# A helical minibinder against carbon monoxide dehydrogenase

The target is a bacterial protein annotated as carbon monoxide dehydrogenase, and the sequence used here may be only one domain of it. The binding site is a long, mostly hydrophobic groove, with a floor of β-strands and walls of helices and loops.

Target sequence: MAIKFNGEFEVKRPPEEVYDFLTDPKKFGPLLPDFQGMNVQDATHFTVKVNVGIAYIKGLAEVKMELVQAERPKRAQYKGQGSVAGGNVSFTAGFDLSPVEGGTKVVWQGEAQIFGRLMSVAGGLLEPLGKKNVQKLIDGLQAALK

Starting binder, 75 residues: DEEEEDLPPGGFSFASFPVAIIVLLLAAIRIAEAKVKKANDGDDEDEEIVRRLEESTDRFTRRFLRRARYYLRNQ

The two are predicted to dock like this:
């Protein structure tokens, strides 16, 4: 199952500044609710631990991330993966920057795939649910950034 | 919602966005598993698990979006 997404927003800063704050590992955790920490293996590999935000049921997501393309100040591309009982998720996503009047336009895109046992048994339930959850985030992000 | 009021200094890293998407898809896996179990058992406890998972997923999304708006506006 593949879920594709894209969007854009503008920041009132030059592209070099925008690139640097979008790619700054120190700015990674504050955006993530329930962030538990990050382990950096090298300049392009890091592992993130996030509670899945479920207060009554234990859940710890470990997400492995890799910066696979970095062309400062124009673009960056990431890939990542995570797993729980029942399945795995892989992800690619990135952004391209271009100067505009008063700032920088950020165009972003990505694709995620779900794999594993639950896809074999209940893919017809899982696919709409996954798409709904991601689309709600994407729609909300676009609305919040206007 | 208490975390919104105590947001640490920092900013927005693009990589946080793919991680959030992975978290939401992992949550979808858990919700689907719970719904399959509910359909098989019909237990009130299974129904409560689905409800709590869905509420927590919605809460995560709302909190992420509020943080994203805050940090992008305060660069």
């Amino acid at each position: 199952m593949a879920i594709k997404f894209n969007g854009e927003f503008e920041v009132k800063r030059p592209p070099e500044e925008v690139y640097d704050f979008l790619t700054d590992p120190k700015k990674f955790g504050p955006l993530l609710p329930d962030f538990q920490g990050m382990n950096v293996q090298d300049a392009t590999h890091f592992t993130v631990k996030v509670n899945v935000g479920i207060a009554y049921i234990k859940g710890l997501a470990e997400v492995k991330m890799e910066l696979v393309q970095a062309e400062r100040p124009k673009r960056a591309q990431y890939k990542g993966q995570g797993s729980v009982a029942g399945g795995n998720v892989s992800f690619t996503a990135g952004f391209d920057l271009s100067p505009v009047e008063g700032g920088t336009k950020v165009v972003w895109q990505g694709e995620a795939q779900i794999f594993g046992r639950l896809m074999s048994v209940a893919g017809g339930l899982l696919e709409p649910l996954g798409k709904k959850n991601v689309q709600k985030l994407i729609d909300g992000l676009q609305a919040a950034l206007k | 919602d208490e975390e919104e009021e105590d947001l640490p200094p920092g900013g927005f890293s693009f990589a946080s966005f793919p991680v959030a998407i992975i978290v939401l898809l992992l949550a979808a896996i858990r919700i689907a598993e719970a719904k399959v179990k509910k359909a098989n058992d019909g237990d009130d406890e299974d129904e409560e698990i689905v409800r709590r998972l869905e509420e927590s997923t919605d809460r995560f999304t709302r909190r992420f979006l509020r943080r994203a708006r805050y940090y992008l506006r305060n660069q």

The binder's first helix lies in the groove, and its second runs along the rim. All structures and outcomes here are computed predictions, and none has been tested experimentally. Each round mutates the working design, meaning the best binder so far.

## The rim and the helical wall

Round 1 changes R to Y at position 52, where the binder's arginine rests against Y56 in a target loop. Placed in the working design, this mutation shifts predicted binding very unfavorably and is dropped. The variant cannot be placed reliably on the target, so there are no contacts to explain the loss.

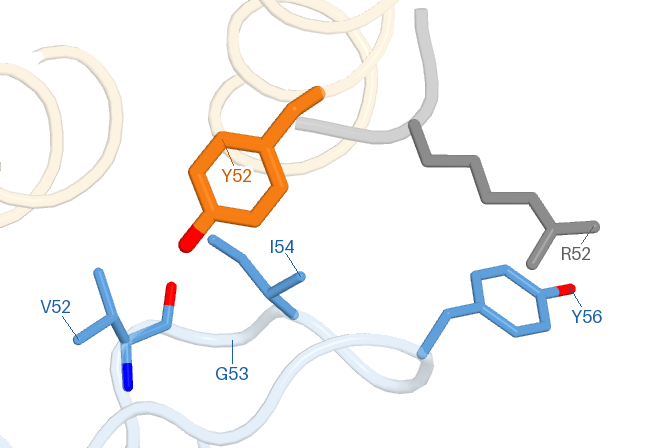
R to Y at position 52, overlaid on the earlier design's pose, with the old side chain gray, the new one orange and target V52, G53, I54 and Y56 blue. These views use one predicted model apiece and draw its polar contacts as dashes; the description keeps to bonds found in a majority of the models.

Round 2 pairs A to D at position 28 with Q to Y at position 75. The old residues touch target L129 and F21, respectively. The variant's predicted affinity seems about the same as the working design's, and neither mutation is kept. The aspartate hydrogen-bonds to target N133 and the tyrosine reaches target V11 and R13, but binder E33 loses its salt bridge to target R117. Gains and losses may cancel.

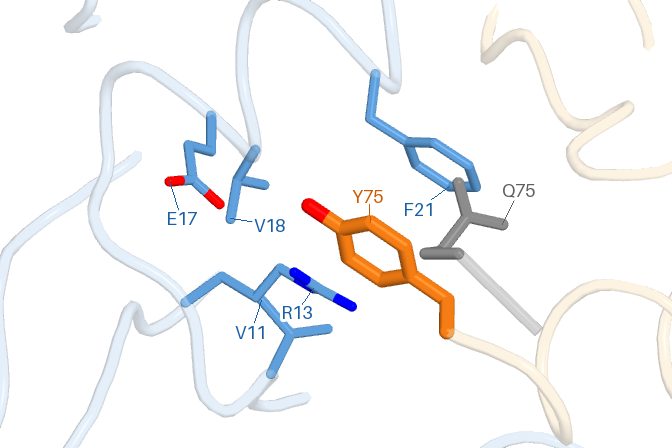
Q to Y at position 75, with target V11, R13 and F21.

Round 3 changes T to I at position 61, which lies against target K136 and L137. Under this mutation, modelled binding is essentially unaffected, and threonine stays. The isoleucine and binder T57 both reach target N133 as binder L24 leaves it, which suggests that contact is merely redistributed.

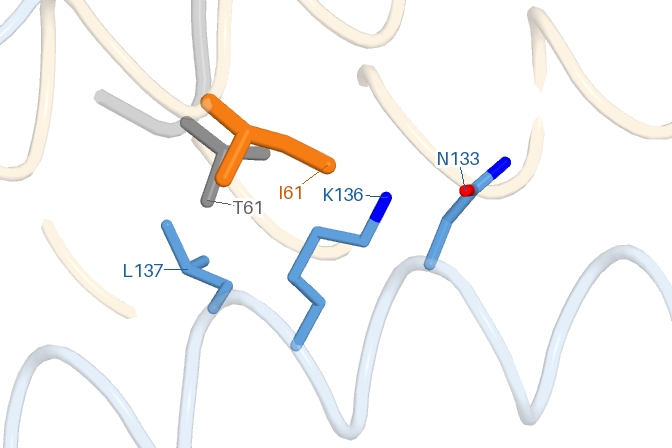
T to I at position 61, with target N133, K136 and L137.

Round 4 changes A to S at position 28, beside target L129. In the working design, this shifts predicted binding favorably, and serine is carried forward. It keeps the contact with L129 and adds a hydrogen bond to target N133. A small, neutral hydroxyl probably suits this polar spot in a hydrophobic wall. Aspartate makes the same bond in round 2, where its charge or its partner mutation may offset the benefit.

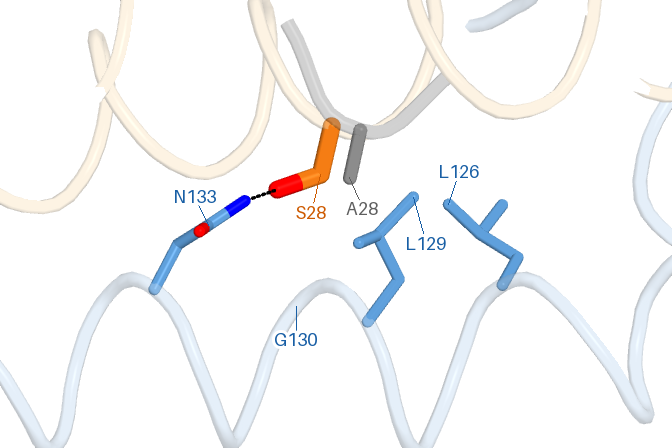
A to S at position 28, with target L126, L129, G130 and N133.

## The edges of the groove

Round 5 combines A to K at position 27 with E to D at position 47. The alanine only grazes target V52, and the glutamate has no lasting contact with the target. The variant's computed affinity is higher than the working design's, so both mutations are kept. The lysine lies along V52 and forms a salt bridge with target D34, while the aspartate still finds no steady partner. Lysine is the likelier contributor, though neither mutation is tested alone.

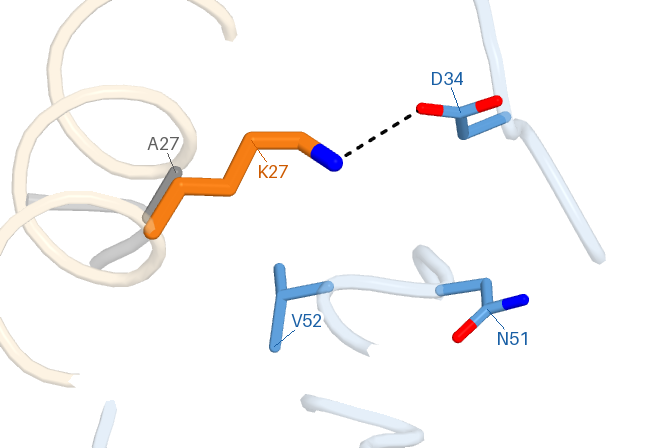
A to K at position 27, with target D34, N51 and V52.

Round 6 changes T to V at position 57, next to target N133. With this mutation, predicted binding is about unchanged, and threonine stays. Valine has nearly the same shape and also touches N133, so the threonine hydroxyl appears to contribute little.

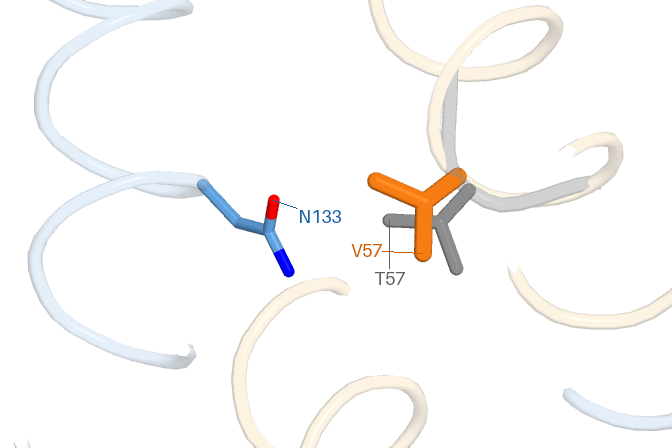
T to V at position 57, with target N133.

Round 7 changes R to L at position 30. The arginine touches target V84 and hydrogen-bonds to the backbone of target K58. The mutation leaves modelled binding roughly where it was and is not adopted. Leucine sits between target V52 and V84, perhaps making up in hydrophobic contact for the missing hydrogen bond. Binder K27 also trades its salt bridge for a hydrogen bond to the backbone of target V52.

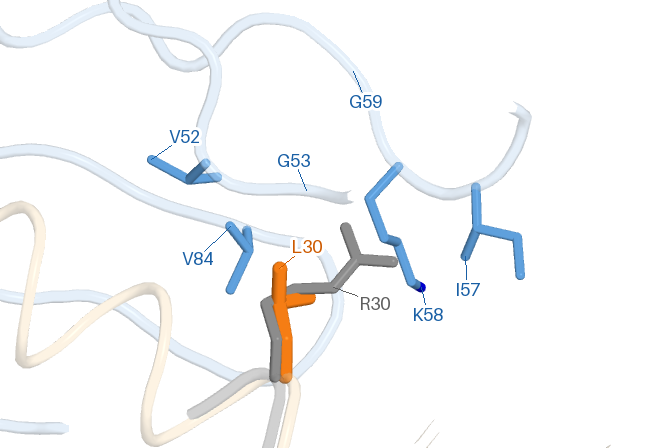
R to L at position 30, with target V52, K58 and V84.

## The β-sheet floor

Round 8 changes P to F at position 18, where proline faces target M65, F91 and A93. The variant's predicted affinity is about level with the working design's, and the mutation is set aside. The ring meets target Y78, F91, A93 and G94, while binder F14 exchanges Y78, A93 and G94 for target F9 and V106. The two binder rings seem to compete for one patch of floor.

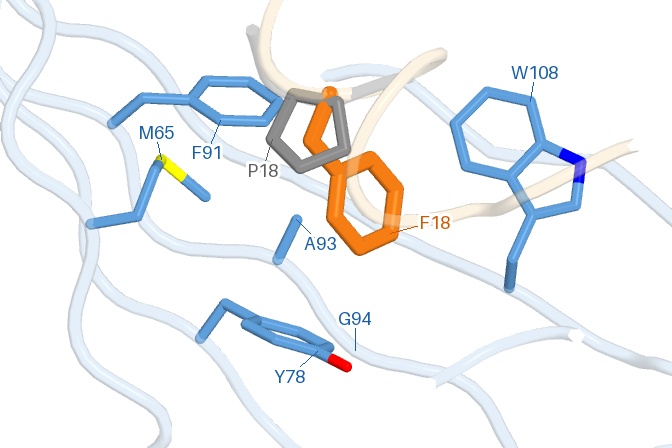
P to F at position 18, with target M65, Y78, F91, A93 and G94.

Round 9 combines P to A at position 18 with V to A at position 19. The proline has the same floor contacts as before, and the valine touches target F28, L32, V63 and M65. Under these mutations, predicted binding is better, and both join the working design.

Binder A18 retains only target F91, and A19 retains target L32 and M65. Nearby, binder I21 reaches target W108 and binder I22 reaches target Q81, while binder K27 loses its salt bridge. Smaller side chains may let the helix settle more comfortably, and replacing proline restores a backbone amide hydrogen that may steady it. The effects of the two mutations cannot be separated.

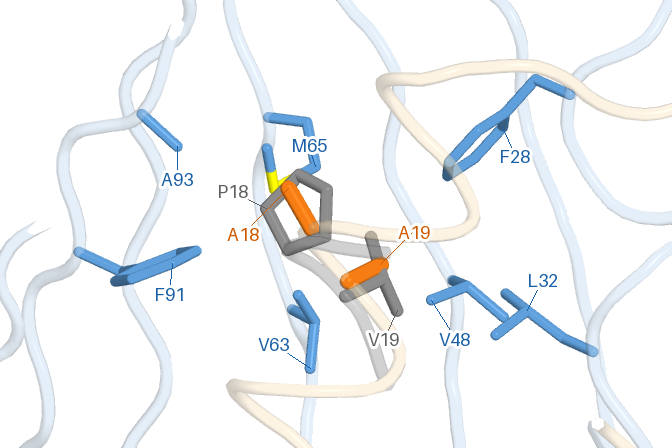
P to A at position 18 and V to A at position 19, with target F28, L32, V63, M65, F91 and A93.

## The walls and the binder's second helix

Round 10 pairs S to V at position 28 with Y to W at position 71. The serine touches target L129 and hydrogen-bonds to N133, and the tyrosine lies over target P30 and L31. Together the mutations shift computed binding very unfavorably, and both are dropped. Valine contacts target L129, G130 and N133 but cannot make the hydrogen bond, while tryptophan only brushes L31. Either loss, or both, could account for the result.

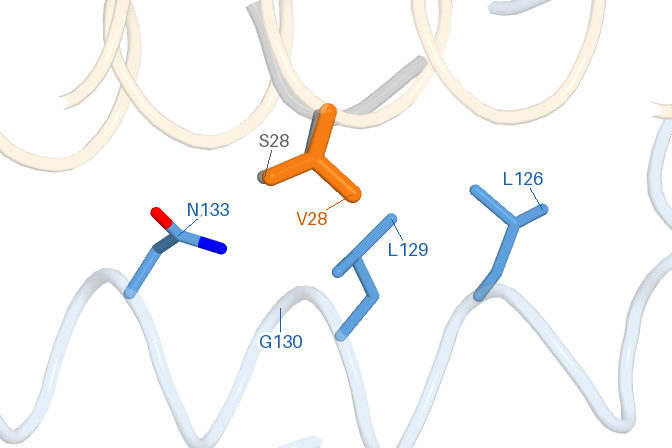
S to V at position 28, with target L126, L129, G130 and N133.

Round 11 combines A to M at position 20 with R to W at position 73. The alanine scarcely reaches target L32 and L137, and the arginine hydrogen-bonds to the backbone of target A144. The variant's expected affinity is lower than the working design's, so neither is kept. Methionine makes fuller contact with both leucines, but tryptophan has no stable hold on the target, and binder I21 leaves target W108. Crowding in the groove and the lost hydrogen bond are both plausible causes.

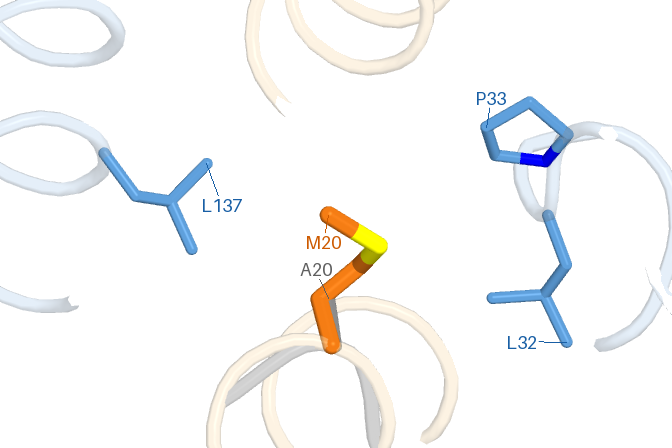
A to M at position 20, with target L32, P33 and L137.

Round 12 changes R to F at position 67. The arginine hydrogen-bonds to the backbone of target P30 and L32 and rests against L31 and P33. Under this mutation, modelled binding is largely unaffected, and arginine stays. Phenylalanine keeps only the contact with target L31. The lost bonds may be worth little at the rim, or the return of binder K27's salt bridge may compensate.

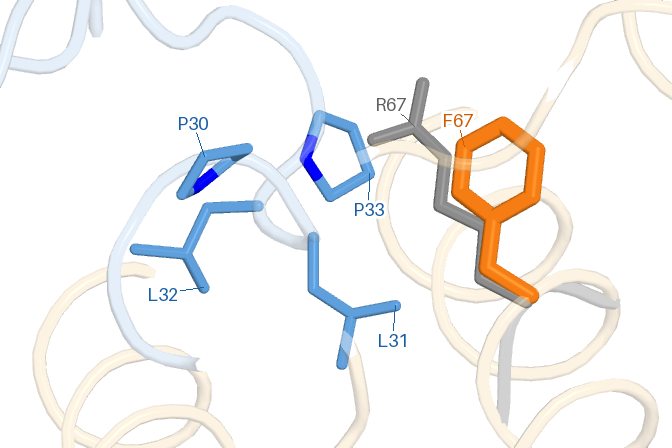
R to F at position 67, with target P30, L31, L32 and P33.

## Around the binder's first helix

Round 13 pairs I to Y at position 21 with K to R at position 27. The isoleucine sits among target F91, W108 and V134, and the lysine touches target V52. Placed in the working design, the pair shifts predicted binding unfavorably and is dropped. Tyrosine leaves W108, extends to target F5 and A112, and hydrogen-bonds to the backbone of target I3. Arginine forms a salt bridge with target D34 and bonds to the backbone of N51. These gains do not explain the decline, though contacts lost at binder A19 and I22 hint at a displaced helix.

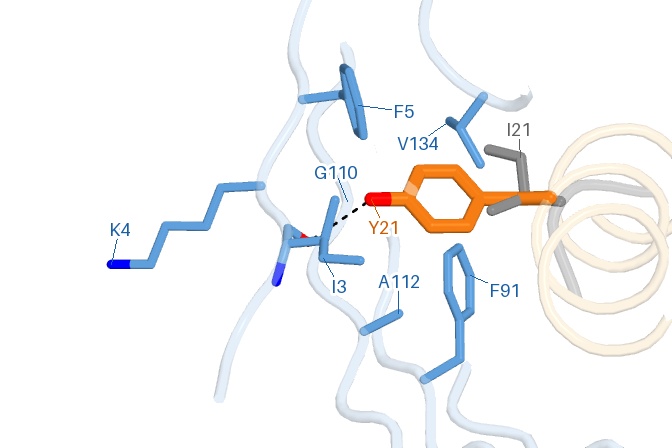
I to Y at position 21, with target I3, F5, F91, A112 and V134.

Round 14 combines L to F at position 26 with I to F at position 49. The leucine touches target V52, G82, S83, V84 and V89, and the isoleucine touches target Y56 and I57. The variant's modelled affinity falls below the working design's, and both mutations are discarded. The ring at 26 exchanges target V52 for A61, and the ring at 49 exchanges target Y56 for I54. Binder A19 and I22 lose some floor contact, so the extra bulk may disturb how the helix sits.

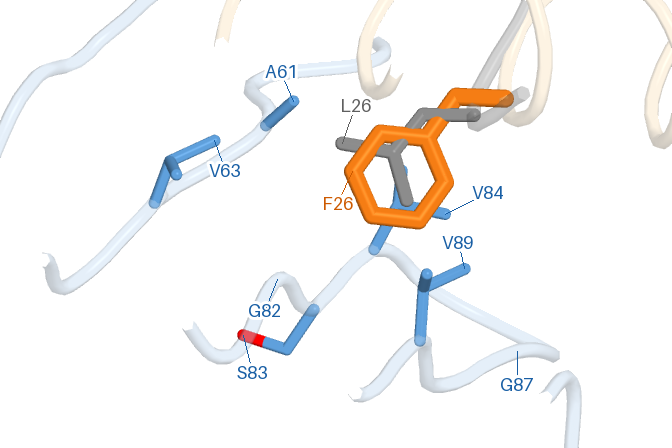
L to F at position 26, with target A61, G82, S83, V84 and V89.

Round 15 changes A to M at position 32, against target L125 and L126. With methionine there, predicted binding is about the same, and alanine stays. The longer side chain also reaches target L118, A122 and L129, but binder L26 and R30 lose contacts with the target loop spanning V52 to K58. A gain on one wall may be paid for on the other.

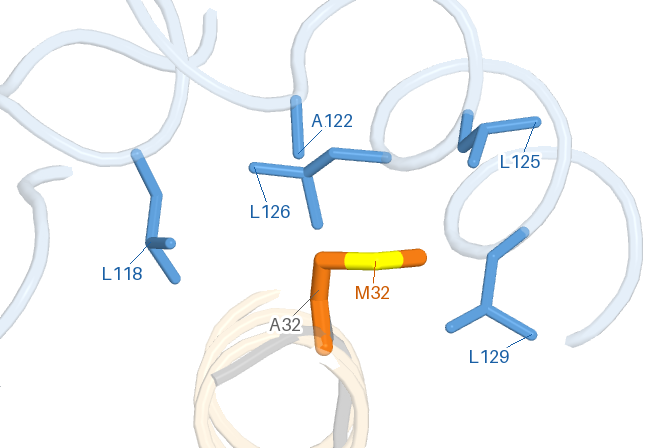
A to M at position 32, with target L118, A122, L125, L126 and L129.

Round 16 pairs K to L at position 27 with E to M at position 45. The old residues touch target V52 and Y56, respectively. The mutations move computed binding in an unfavorable direction and are not kept. Each new side chain has the same partner as before, while binder L26 and R30 lose some loop contacts. Similar losses are tolerated in round 15, so the cause may instead be that one or both of these edge positions prefer a charged residue.

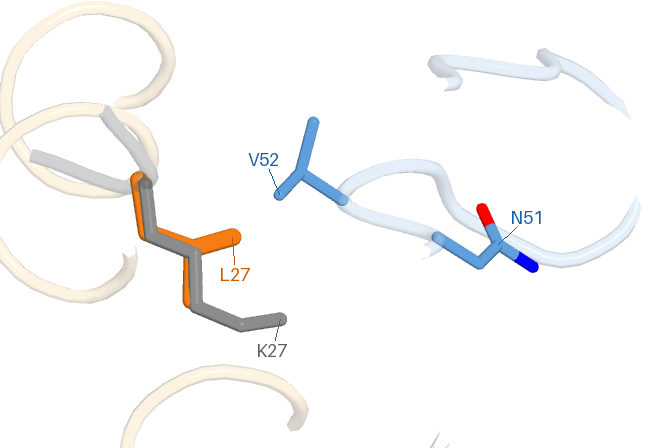
K to L at position 27, with target N51 and V52.

Round 17 changes V to I at position 23, which touches target V50. The variant's predicted affinity appears to match the working design's, and valine stays. Isoleucine has the same partner, so its extra carbon seems to fit without adding anything.

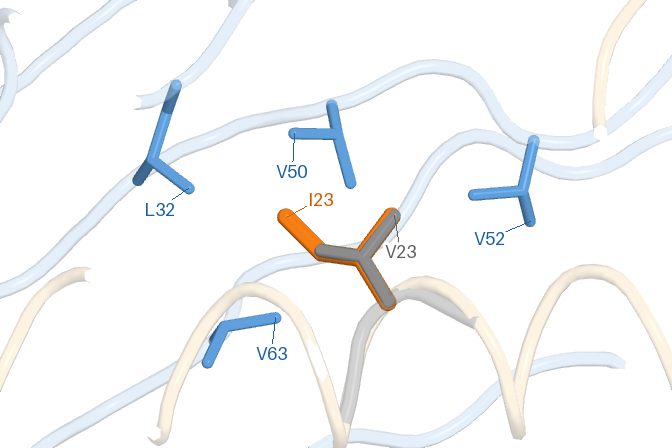
V to I at position 23, with target L32, V50, V52 and V63.

Round 18 combines A to L at position 18 with A to N at position 68. The first alanine touches target F91, and the second only skims target L31 and L141. Under these mutations, predicted binding is worse, and both alanines stay. Leucine spreads across target M65, Y78, F91 and A93 as binder A19 loses M65, and asparagine hardly reaches L31. Size at 18 is an incomplete explanation, since phenylalanine does as well as proline in round 8. Placing a polar amide near the target's leucines may also carry a cost.

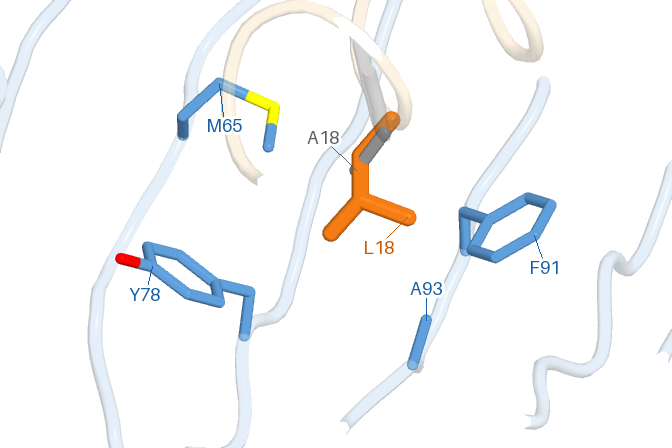
A to L at position 18, with target M65, Y78, F91 and A93.

## The whole interface

The best design is the one from round 9, which is predicted to bind far better than the start, with a confidently modelled interface. It carries P to A at position 18, V to A at 19, A to K at 27, A to S at 28 and E to D at 47.

Final binder: DEEEEDLPPGGFSFASFAAAIIVLLLKSIRIAEAKVKKANDGDDEDDEIVRRLEESTDRFTRRFLRRARYYLRNQ

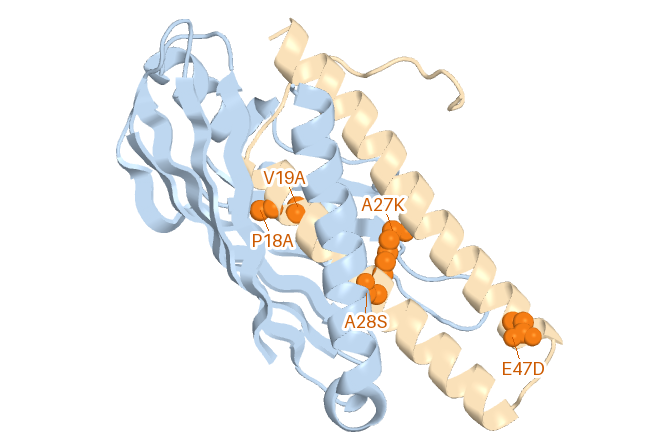
The final complex, with the target pale blue, the binder pale orange and the side chains that differ from the start as orange spheres.

The predictions favor a hydrophobic first helix that fits the groove without crowding it. Binder F14 lies among target Y78, F95 and W108, and binder F17, I21, I22, L24, L25, L26 and I29 line the floor and walls. On the second helix, binder I49 and L53 cover the loop around target I57, while binder F64, L65 and Y71 cover the rim. Many of these positions are never varied, so their roles are inferred from contacts alone.

Within that frame, the predictions favor alanines together at binder positions 18 and 19, and a small, neutral hydrogen-bonding side chain at 28, facing target N133. Serine there is the only improvement isolated to a single mutation. Lysine at 27 is favored alongside aspartate at 47, although its salt bridge is absent from the final model.

The clearest mutation to avoid is tyrosine in place of binder R52, and valine at 28 with tryptophan at 71 is also strongly disfavored. Variants with bulkier residues at 20, 21 or 26, or with hydrophobic residues at 27 and 45, are predicted to bind less well, though each involves a pair of mutations. Wider contact alone, as at 32 or 61, brings no predicted gain, so a larger side chain is best judged by what it displaces as well as by what it touches.